A designed minibinder against a DUF6194 domain-containing protein from Deinococcus

The residue that stands out at this site is a methionine, an oily side chain carried on a loop of the target, a DUF6194 domain-containing protein from Deinococcus. Around it lie phenylalanines on neighbouring strands, a leucine on another loop, and a rim of charged residues, so a binder here has to satisfy grease and charge together. Everything below, the structures as well as the verdicts on binding, is computed from modelled complexes and not measured.

The target chain reads: MPRPFLTVLRNSGGMDEQEMLTALRELFPRAEVTEAMNAFFWFAEGDERKLMPFLTLVTTDEHDRASRLSREGAYRLNFSLTPAEYASRFGPLPKARADWGVVDTGFDYAAPDRLMPHPIYAPLGWACIVRPGRESFEALVPLLRAAYERALT
The binder at the outset, a small helical protein, reads: SEKSLKKALKMLKEVKEMLDRGEPVNPGEVWWLLALSAVHIKRVKRKGNETEEEKKLIEEMEKLIEEIKSRI

In silico complex, binder last:
Amino acid sequence: MPRPFLTVLRNSGGMDEQEMLTALRELFPRAEVTEAMNAFFWFAEGDERKLMPFLTLVTTDEHDRASRLSREGAYRLNFSLTPAEYASRFGPLPKARADWGVVDTGFDYAAPDRLMPHPIYAPLGWACIVRPGRESFEALVPLLRAAYERALT
Amino acid sequence: SEKSLKKALKMLKEVKEMLDRGEPVNPGEVWWLLALSAVHIKRVKRKGNETEEEKKLIEEMEKLIEEIKSRI
Repeated sequence: MPRPFLTVLRNSGGMDEQEMLTALRELFPRAEVTEAMNAFFWFAEGDERKLMPFLTLVTTDEHDRASRLSREGAYRLNFSLTPAEYASRFGPLPKARADWGVVDTGFDYAAPDRLMPHPIYAPLGWACIVRPGRESFEALVPLLRAAYERALT
Repeated sequence: SEKSLKKALKMLKEVKEMLDRGEPVNPGEVWWLLALSAVHIKRVKRKGNETEEEKKLIEEMEKLIEEIKSRI
């Protein structure tokens, strides 16, 4: 188990926000990306009727405070999984809270570089990762591509 | 698109009515609504060929977005 001071020493392992944005532009060159409310939203190309993004990058605690994104250099990638993809990693989808507050999944939502359930939208199959390293990002690429491919259909 | 704008506008009006009645709102849900509304306005403007209906929807949405932001 990492101790708290390891998060202060992790700077060589985490992609900063600009590196992540660049990598995602390269991964999804045709996706429509729009910034609003201190977040970035990815939509699959060609379908104006889709109301929801398949991937977001959030940089502040304005939506929720679960991941302490006000820390310098923090951001969170959020994306959907199928129930099967979710279950293989975390177990069955948790039940949604009536108040849509933070769901207790046993994860430290502020921990960097760890794929985990989305603190609020895990009941909908969403997962997240705070400031991943390059190696973790590359390992996520198949899941990110699958989310994009589902958004295309 | 006009469909996405109409849907967002309806939800913005509902939030405004809740605020006018003094009813509690979920901050995360309001954040999503404001963010998605702004995003869809930007997507329509990016195409550069807004219909008259879309222009009217955007004007009304922009007013509501600013008002709701000032109250939360």

The methionine is Met37 of the target. In the starting model, the binder's second helix does most of the work. Its Trp31, Leu34 and Ala35 sit against Met37, while Trp32, Leu36, Val39 and His40 cover target residues Phe41, Phe43 and Leu51. Further along the same helix, binder residues Lys42, Arg43, Arg46 and Lys47 meet Thr34 and the acidic Glu32, Glu35 and Glu48. This design is the first "current lead", and each variant is compared with the lead of its moment.

The first variant carries the edits S1N, N26K, W31F and H40M, and it is far less likely to bind, by the model. In the lead, the binder's Ser1 touches target Glu48, Asn26 hydrogen-bonds to the backbone of Asp99, Trp31 covers Met37, Glu62 and His63, and His40 lies on Phe43 and Leu51 with a hydrogen bond to the backbone of Leu51. The variant is not placed reliably, so its new contacts cannot be read. One plausible factor is that methionine at 40 cannot make histidine's hydrogen bond. The lead is unchanged.

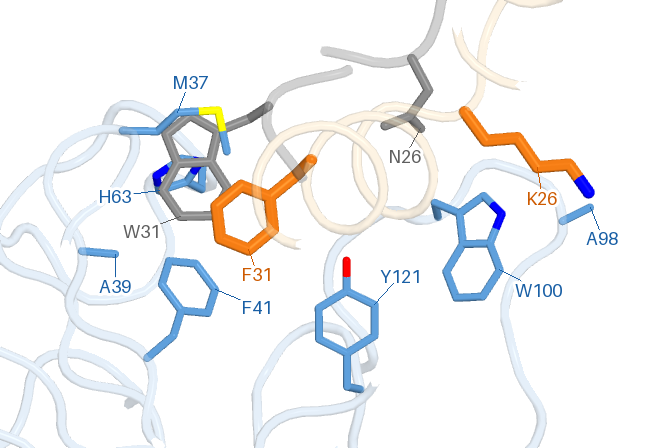
W31F and N26K near target residues Met37, His63 and Trp100, with the old side chains gray, the new ones orange and the target's residues blue. The close-ups each come from a single predicted structure, whose polar contacts are dashed; the text follows the consensus of the predictions, so the two can differ.

The next variant combines N26I with V39Y. By the model it is far less likely to bind, and the lead stays. Asn26 again gives up its polar side chain near Asp99. Val39, in the middle of the second helix, rests on target Thr34, Phe41 and Phe43, and tyrosine is much bulkier. That bulk may be hard to fit, but the model finds no dependable placement, and the two edits cannot be separated.

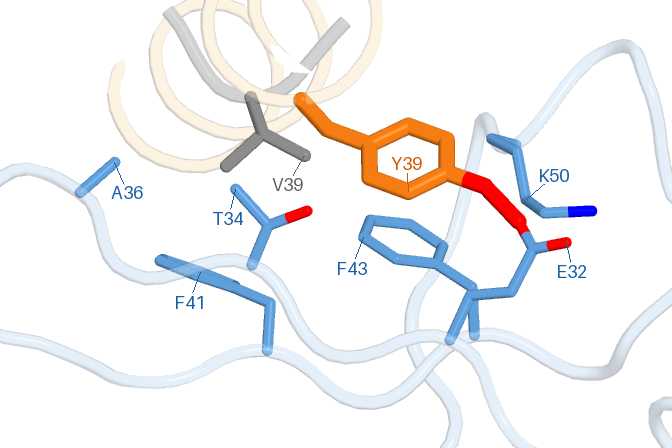
V39Y with target residues Thr34, Phe41 and Phe43.

W32Q and K42Y come together in the following variant, which is far less likely to bind, by the model. Trp32 of the lead lies across target Phe41, Met52, Thr56 and Tyr121, and also hydrogen-bonds to Tyr121. Lys42 rests on Thr34 and hydrogen-bonds to the backbone of Glu35. No trustworthy arrangement emerges for the pair, so it is unclear which edit matters more; the loss of lysine's positive charge beside Glu35 may contribute. Neither edit is kept.

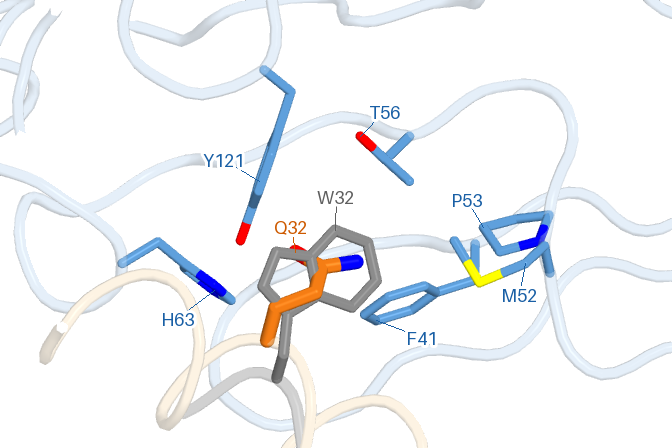
W32Q with target residues Phe41, Met52 and Tyr121.

Position 32 changes again in a variant with W32D and L34I. This one is more likely to bind, by the model, and both edits are carried forward in a new current lead. Asp32 gives up the tryptophan's broad contact with Phe41, Met52 and Thr56, but hydrogen-bonds to target His63 and Tyr121 and still touches Tyr121. Ile34 rests on Met37 just as Leu34 did. A short polar side chain probably suits the polar groups of His63 and Tyr121, though the two edits were not tested apart.

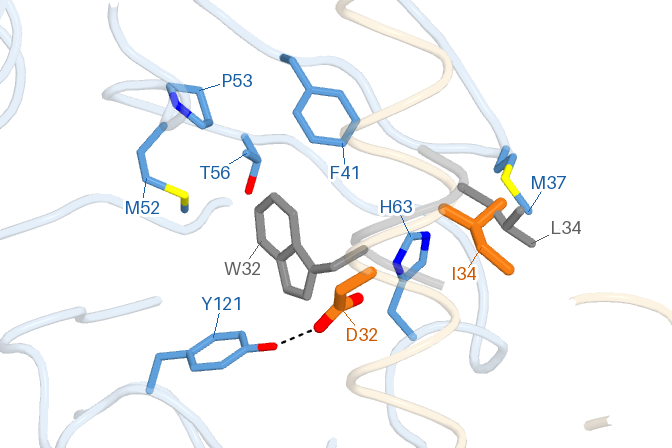
W32D and L34I with target residues Met37, Phe41, His63 and Tyr121.

N26Y and R71Q make up the next variant, and the model rates it far less likely to bind. In the lead, Asn26 hydrogen-bonds to the backbone of target Asp99 and Trp100. Tyr26 instead lies against Trp100 and Gly101, and those hydrogen bonds are gone. Elsewhere, the binder's Lys7 loses its hydrogen bond to the backbone of Arg49. Residue 71, on the third helix, has no lasting contact before or after, so suspicion falls on N26Y: the added aromatic surface may not repay the lost polar contacts. The lead stands.

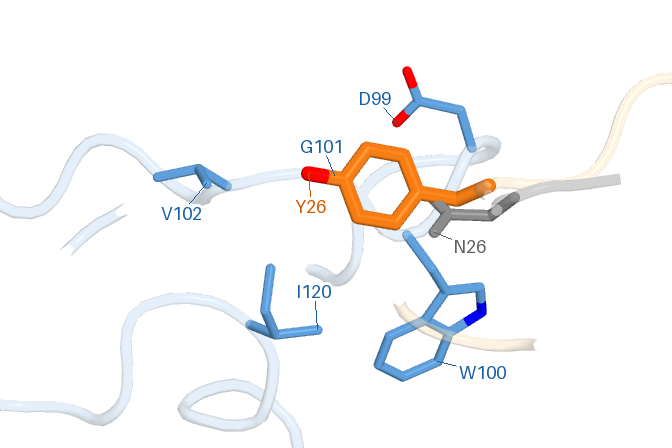
N26Y with target residues Asp99, Trp100 and Gly101.

Four edits follow together: K3Y, A8E, I34H and A35M. The result is far less likely to bind, by the model, and none is kept. In the lead, Lys3 on the first helix lies against target Arg49, a neighbour of the same charge, and Ala8 has only a slight contact with Leu51. Ile34 sits on Met37, and Ala35 on Met37 and Phe41. The variant's pose is too uncertain to interpret. Histidine is more polar than isoleucine and may be a poorer partner for Met37, but any of the four could be responsible.

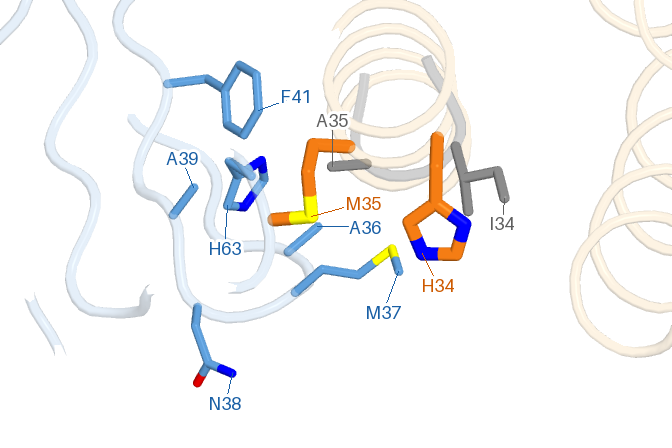
A35M and I34H, laid onto the earlier design's pose, with target residues Met37, Phe41 and His63.

The next set is S1N, K3L, W31H and R43N. By the model this variant, too, is far less likely to bind, leaving the lead as it was. Ser1 had a hydrogen bond to the backbone of target Glu48, Trp31 covered Met37, Glu62 and His63, and Arg43 held a salt bridge with Glu32 while lying on Phe43. Again the modelled placement is unreliable. Asparagine is uncharged and cannot replace the salt bridge to Glu32, which may be part of the cost.

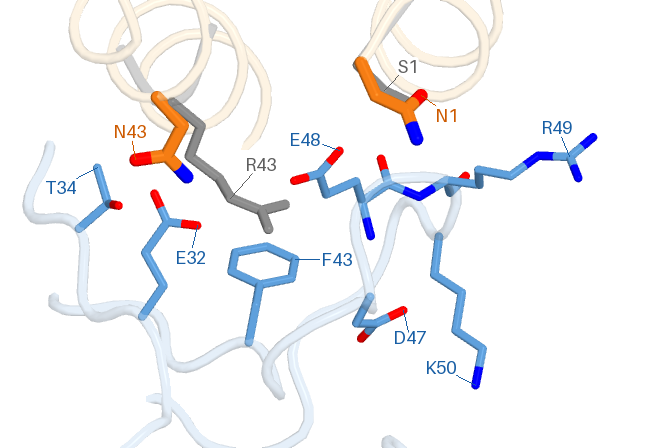
R43N and S1N, laid onto the earlier design's pose, with target residues Glu32, Phe43 and Glu48.

A8V and K42E are tried as a pair, and the variant is less likely to bind, by the model. Val8 improves on alanine's slight contact by resting on target Leu51, and the binder's Ser4 gains a hydrogen bond to the backbone of Glu48. At 42, glutamate still touches Thr34 but loses lysine's hydrogen bond to the backbone of Glu35. With contacts gained at the first helix, the likelier culprit is K42E, which puts a negative charge near an acidic residue. The lead keeps Ala8 and Lys42.

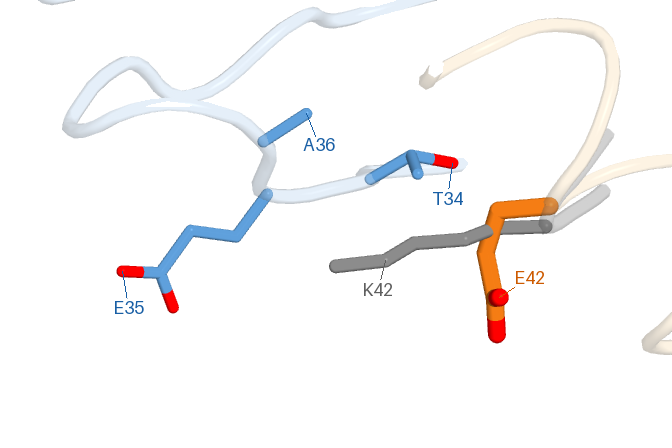
K42E with target residues Thr34, Glu35 and Ala36.

S4R, E29D, L36I and V39A arrive together in a variant that is far less likely to bind, by the model. Several contacts actually grow. Arg4 hydrogen-bonds to the backbone of target Asp47 and Lys50 and lies along Glu48, Arg49 and Lys50; Asp29 keeps its contact with Trp100 and adds a hydrogen bond to Tyr121; Ile36 holds Phe41 and Leu51 and reaches Met52. Against that, Ser1 loses its contacts with Glu48, and Ala39 no longer touches Phe43. The smaller side chain at 39 may cost useful hydrophobic contact, but the contacts alone do not explain so large a drop. The lead is retained.

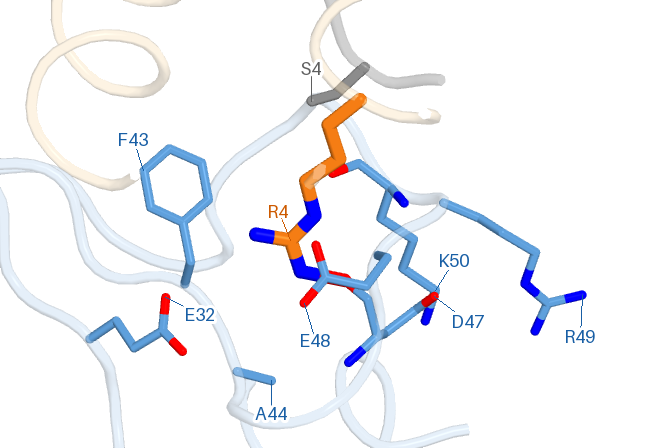
S4R with target residues Asp47, Glu48, Arg49 and Lys50.

Next come N26M, W31D, K42Y and K47N, a combination far less likely to bind, by the model. The lead's Asn26 hydrogen-bonds to the backbone of Asp99 and Trp100, Trp31 covers Met37, Glu62 and His63, Lys42 bonds to the backbone of Glu35, and Lys47 makes a salt bridge with target Glu48. All four are altered at once, and no firm pose results. Asp31 is small and negative where a large aromatic had stood beside Glu62, which may hurt. The lead does not change.

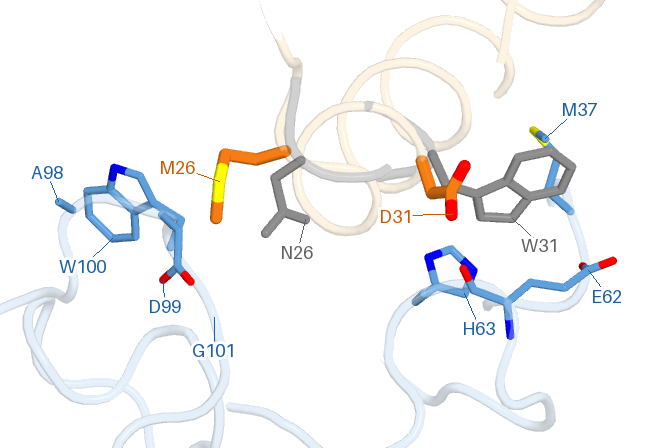
W31D and N26M, laid onto the earlier design's pose, with target residues Met37, Glu62, Asp99 and Trp100.

K3E, G28S, A38I and K47R form the next variant. It is more likely to bind, by the model, and becomes the current lead with all four edits carried forward. Where Lys3 faced target Arg49 with like charge, Glu3 makes a salt bridge with it. Ser28, at the start of the second helix, hydrogen-bonds to the backbone of His63, which glycine only grazed. Ile38 rests on Ala36 and Met37, where alanine had a slight contact with Ala36. Arg47, however, loses lysine's salt bridge with Glu48 and finds no lasting partner. Opposite charges at Arg49 offer a sensible partial explanation, but the gain belongs to the group.

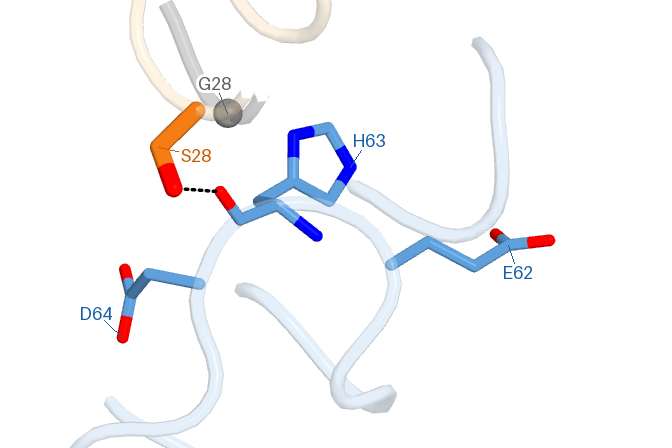
G28S with target residues Glu62, His63 and Asp64.

S1E, I38T, H40R and K42Q are then made on this new lead, and the variant is far less likely to bind, by the model. Glu1 contacts target Glu48 and its backbone bonds to that residue's backbone, but the two side chains carry the same charge. Arg40 keeps contact with Phe43 and Leu51, and gains a salt bridge with Asp47 and hydrogen bonds to the backbone of Asp47 and Lys50. Thr38 and Gln42 barely reach residues their predecessors held firmly, and Arg46 loses its salt bridge with Glu32. The gains at 40 may simply not cover these losses. The lead remains.

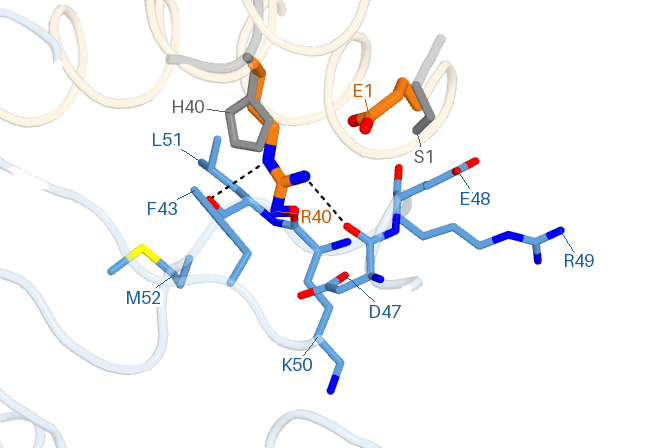
H40R and S1E with target residues Phe43, Asp47, Glu48 and Leu51.

A8V, E29D, D32S and I38V give a variant that is less likely to bind, by the model. Ser32 keeps a hydrogen bond to target His63 but loses Tyr121 altogether. Asp29 has only slight contact with Trp100 and Tyr121, Val38 touches Ala36 but no longer Met37, and Val8 adds nothing firm. Away from the edits, Glu3 loses its salt bridge with Arg49, and Ser28 its bond to the backbone of His63. Smaller side chains at 29, 32 and 38 probably reach less of the target, though their shares are unknown. None is adopted.

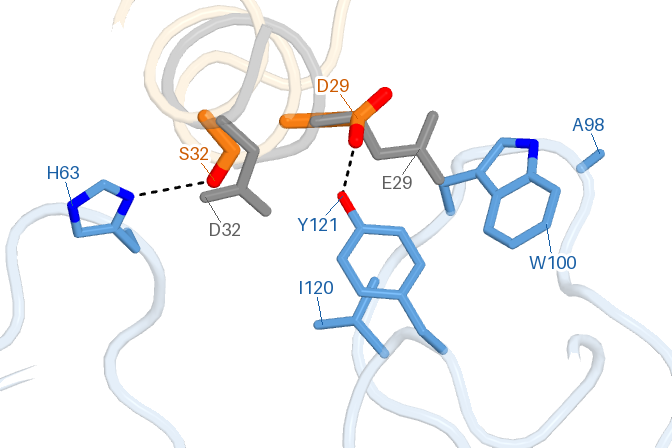
D32S and E29D with target residues His63, Trp100 and Tyr121.

W31K and H40W are paired next, and the variant is less likely to bind, by the model. Lys31 hydrogen-bonds to the backbone of target Glu62 and touches His63, but leaves Met37 uncovered. Trp40 keeps histidine's bond to the backbone of Leu51 and its contact there, yet loses Phe43. The salt bridge from Glu3 to Arg49 also disappears. Replacing a broad aromatic with a charged chain beside Met37 is a likely part of the penalty. The lead keeps Trp31 and His40.

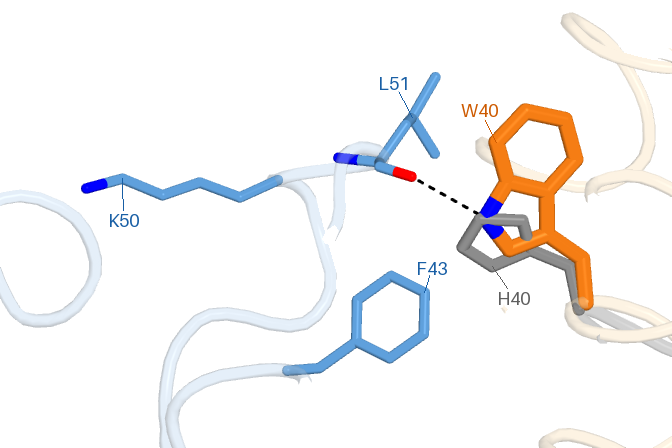
H40W with target residues Phe43, Lys50 and Leu51.

V25A and R43F produce a variant that is less likely to bind, by the model. Residue 25, in a loop, has only a slight contact with target Trp100 either way. Phe43 lies on Glu32, Thr34 and Phe43 of the target, but the salt bridge with Glu32 and the hydrogen bond to the backbone of Asp47 are lost with the arginine. Ser4 gains bonds to the backbone of Arg49 and Lys50, while Glu3 loses its salt bridge with Arg49. An uncharged ring probably cannot make up for arginine's charge next to Glu32. Arg43 stays in the lead.

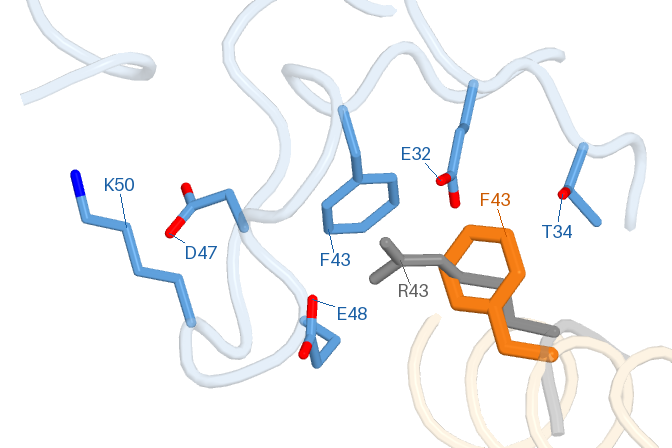
R43F with target residues Glu32, Thr34, Phe43 and Asp47.

E3G, S4V, K7P and W31E are combined in a variant far less likely to bind, by the model. The lead uses Glu3 for a salt bridge with target Arg49, Lys7 for a hydrogen bond to the backbone of Arg49 and contact with Leu51, and Trp31 to cover Met37. The model cannot place the altered binder with confidence. Glycine and proline at 3 and 7 have no charged side chain to offer, which may weaken the hold near Arg49. The lead is untouched.

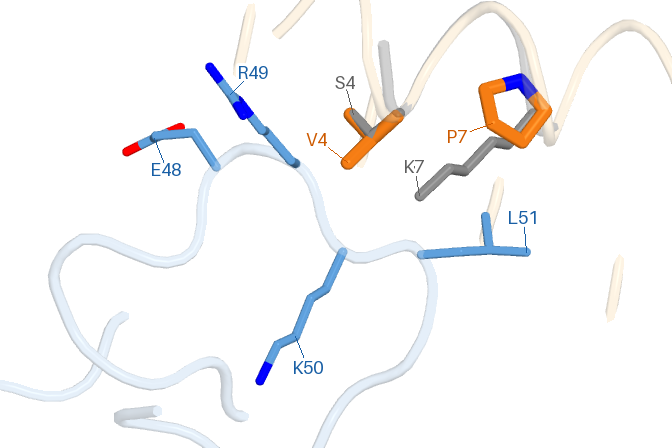
S4V and K7P, laid onto the earlier design's pose, with target residues Glu48, Arg49, Lys50 and Leu51.

E29T and D32N leave the design about as likely to bind, by the model, so the lead is kept. Asn32 retains both hydrogen bonds, to target His63 and Tyr121, though not the closer contact with Tyr121. Thr29 moves its contact from Tyr121 to Trp100, and Ser28 picks up contact with Asp64. The negative charge at 32 therefore seems less important than a short side chain able to hydrogen-bond to both neighbours.

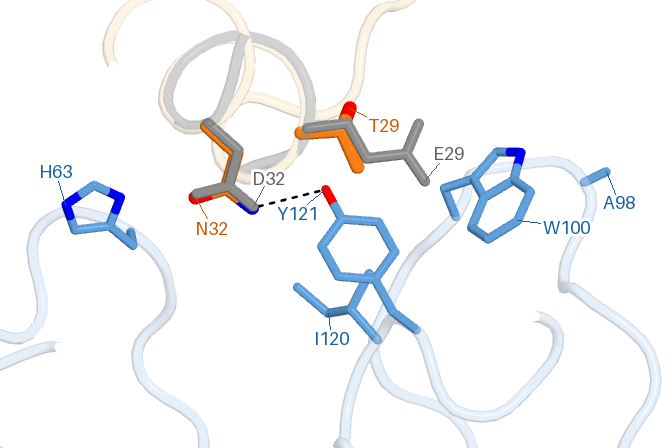
D32N and E29T with target residues His63, Trp100 and Tyr121.

S1Y, S28E, H40Q and R46H are the edits in the final variant, which is far less likely to bind, by the model. Tyr1 still touches target Glu48, now with a bond between the two backbones. Glu28 lies on His63 and Asp64 but loses serine's bond to the backbone of His63. Gln40 keeps its bond to the backbone of Leu51 but not the contact with Phe43, and His46 loses both the salt bridge with Glu32 and the hydrogen bond to Thr34. The loss of arginine's charge opposite Glu32 may weigh heavily, but the edits cannot be disentangled.

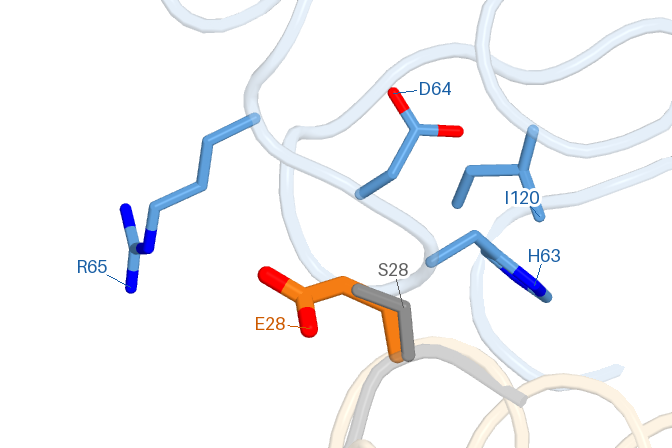
S28E with target residues His63, Asp64 and Ile120.

The best design overall is therefore the lead that joins W32D and L34I with K3E, G28S, A38I and K47R. It is far more likely to bind than the starting design, by the model.

The best design reads: SEESLKKALKMLKEVKEMLDRGEPVNPSEVWDLIALSIVHIKRVKRRGNETEEEKKLIEEMEKLIEEIKSRI

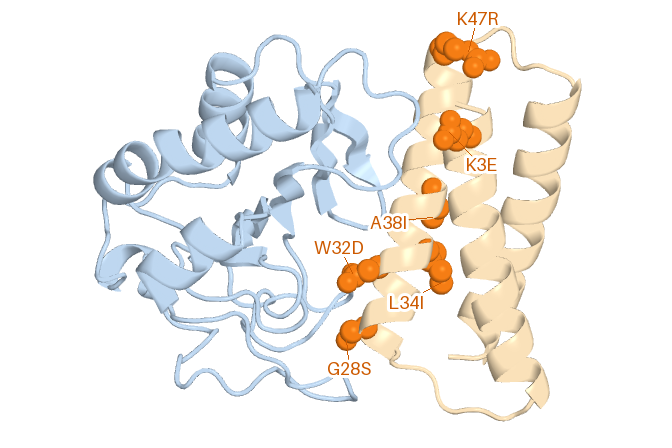
The whole final complex, with the target pale blue, the binder pale orange and the side chains that differ from the start shown as orange spheres.

What this target wants, as far as the predictions go, is a second helix with an oily face and charged or polar edges. Around target Met37, they favor Trp31 together with modest hydrophobic residues at 34, 35 and 38. Every replacement of Trp31 came in a losing combination, so its importance is likely but not isolated. Val39 suits Phe41 and Phe43; both a larger and a smaller residue there appeared in losing groups. His40 is worth keeping for its double role at Phe43 and Leu51.

At position 32 the predictions favor a short side chain that hydrogen-bonds to both His63 and Tyr121: aspartate or asparagine, rather than serine, which lost Tyr121. Lysine at 42 and arginine at 43 and 46 suit the acidic stretch around Glu32 and Glu35, and replacing them with neutral or negative residues is best avoided. Glutamate at 3 complements Arg49, and serine at 28 can bond to the backbone of His63; both arrived in a successful group, so their separate worth is unproven. Lys47's salt bridge with Glu48 looks dispensable, since the best design does without it.

The loops deserve caution. No substitute for Ser1 or Asn26 appeared in a successful variant, and the case for Asn26 is the clearer of the two, although its hydrogen bond is not among the main contacts of the final model. Finally, added contacts are no guarantee: arginine at 4 and at 40 each gained several, yet both belonged to variants predicted to bind far less well.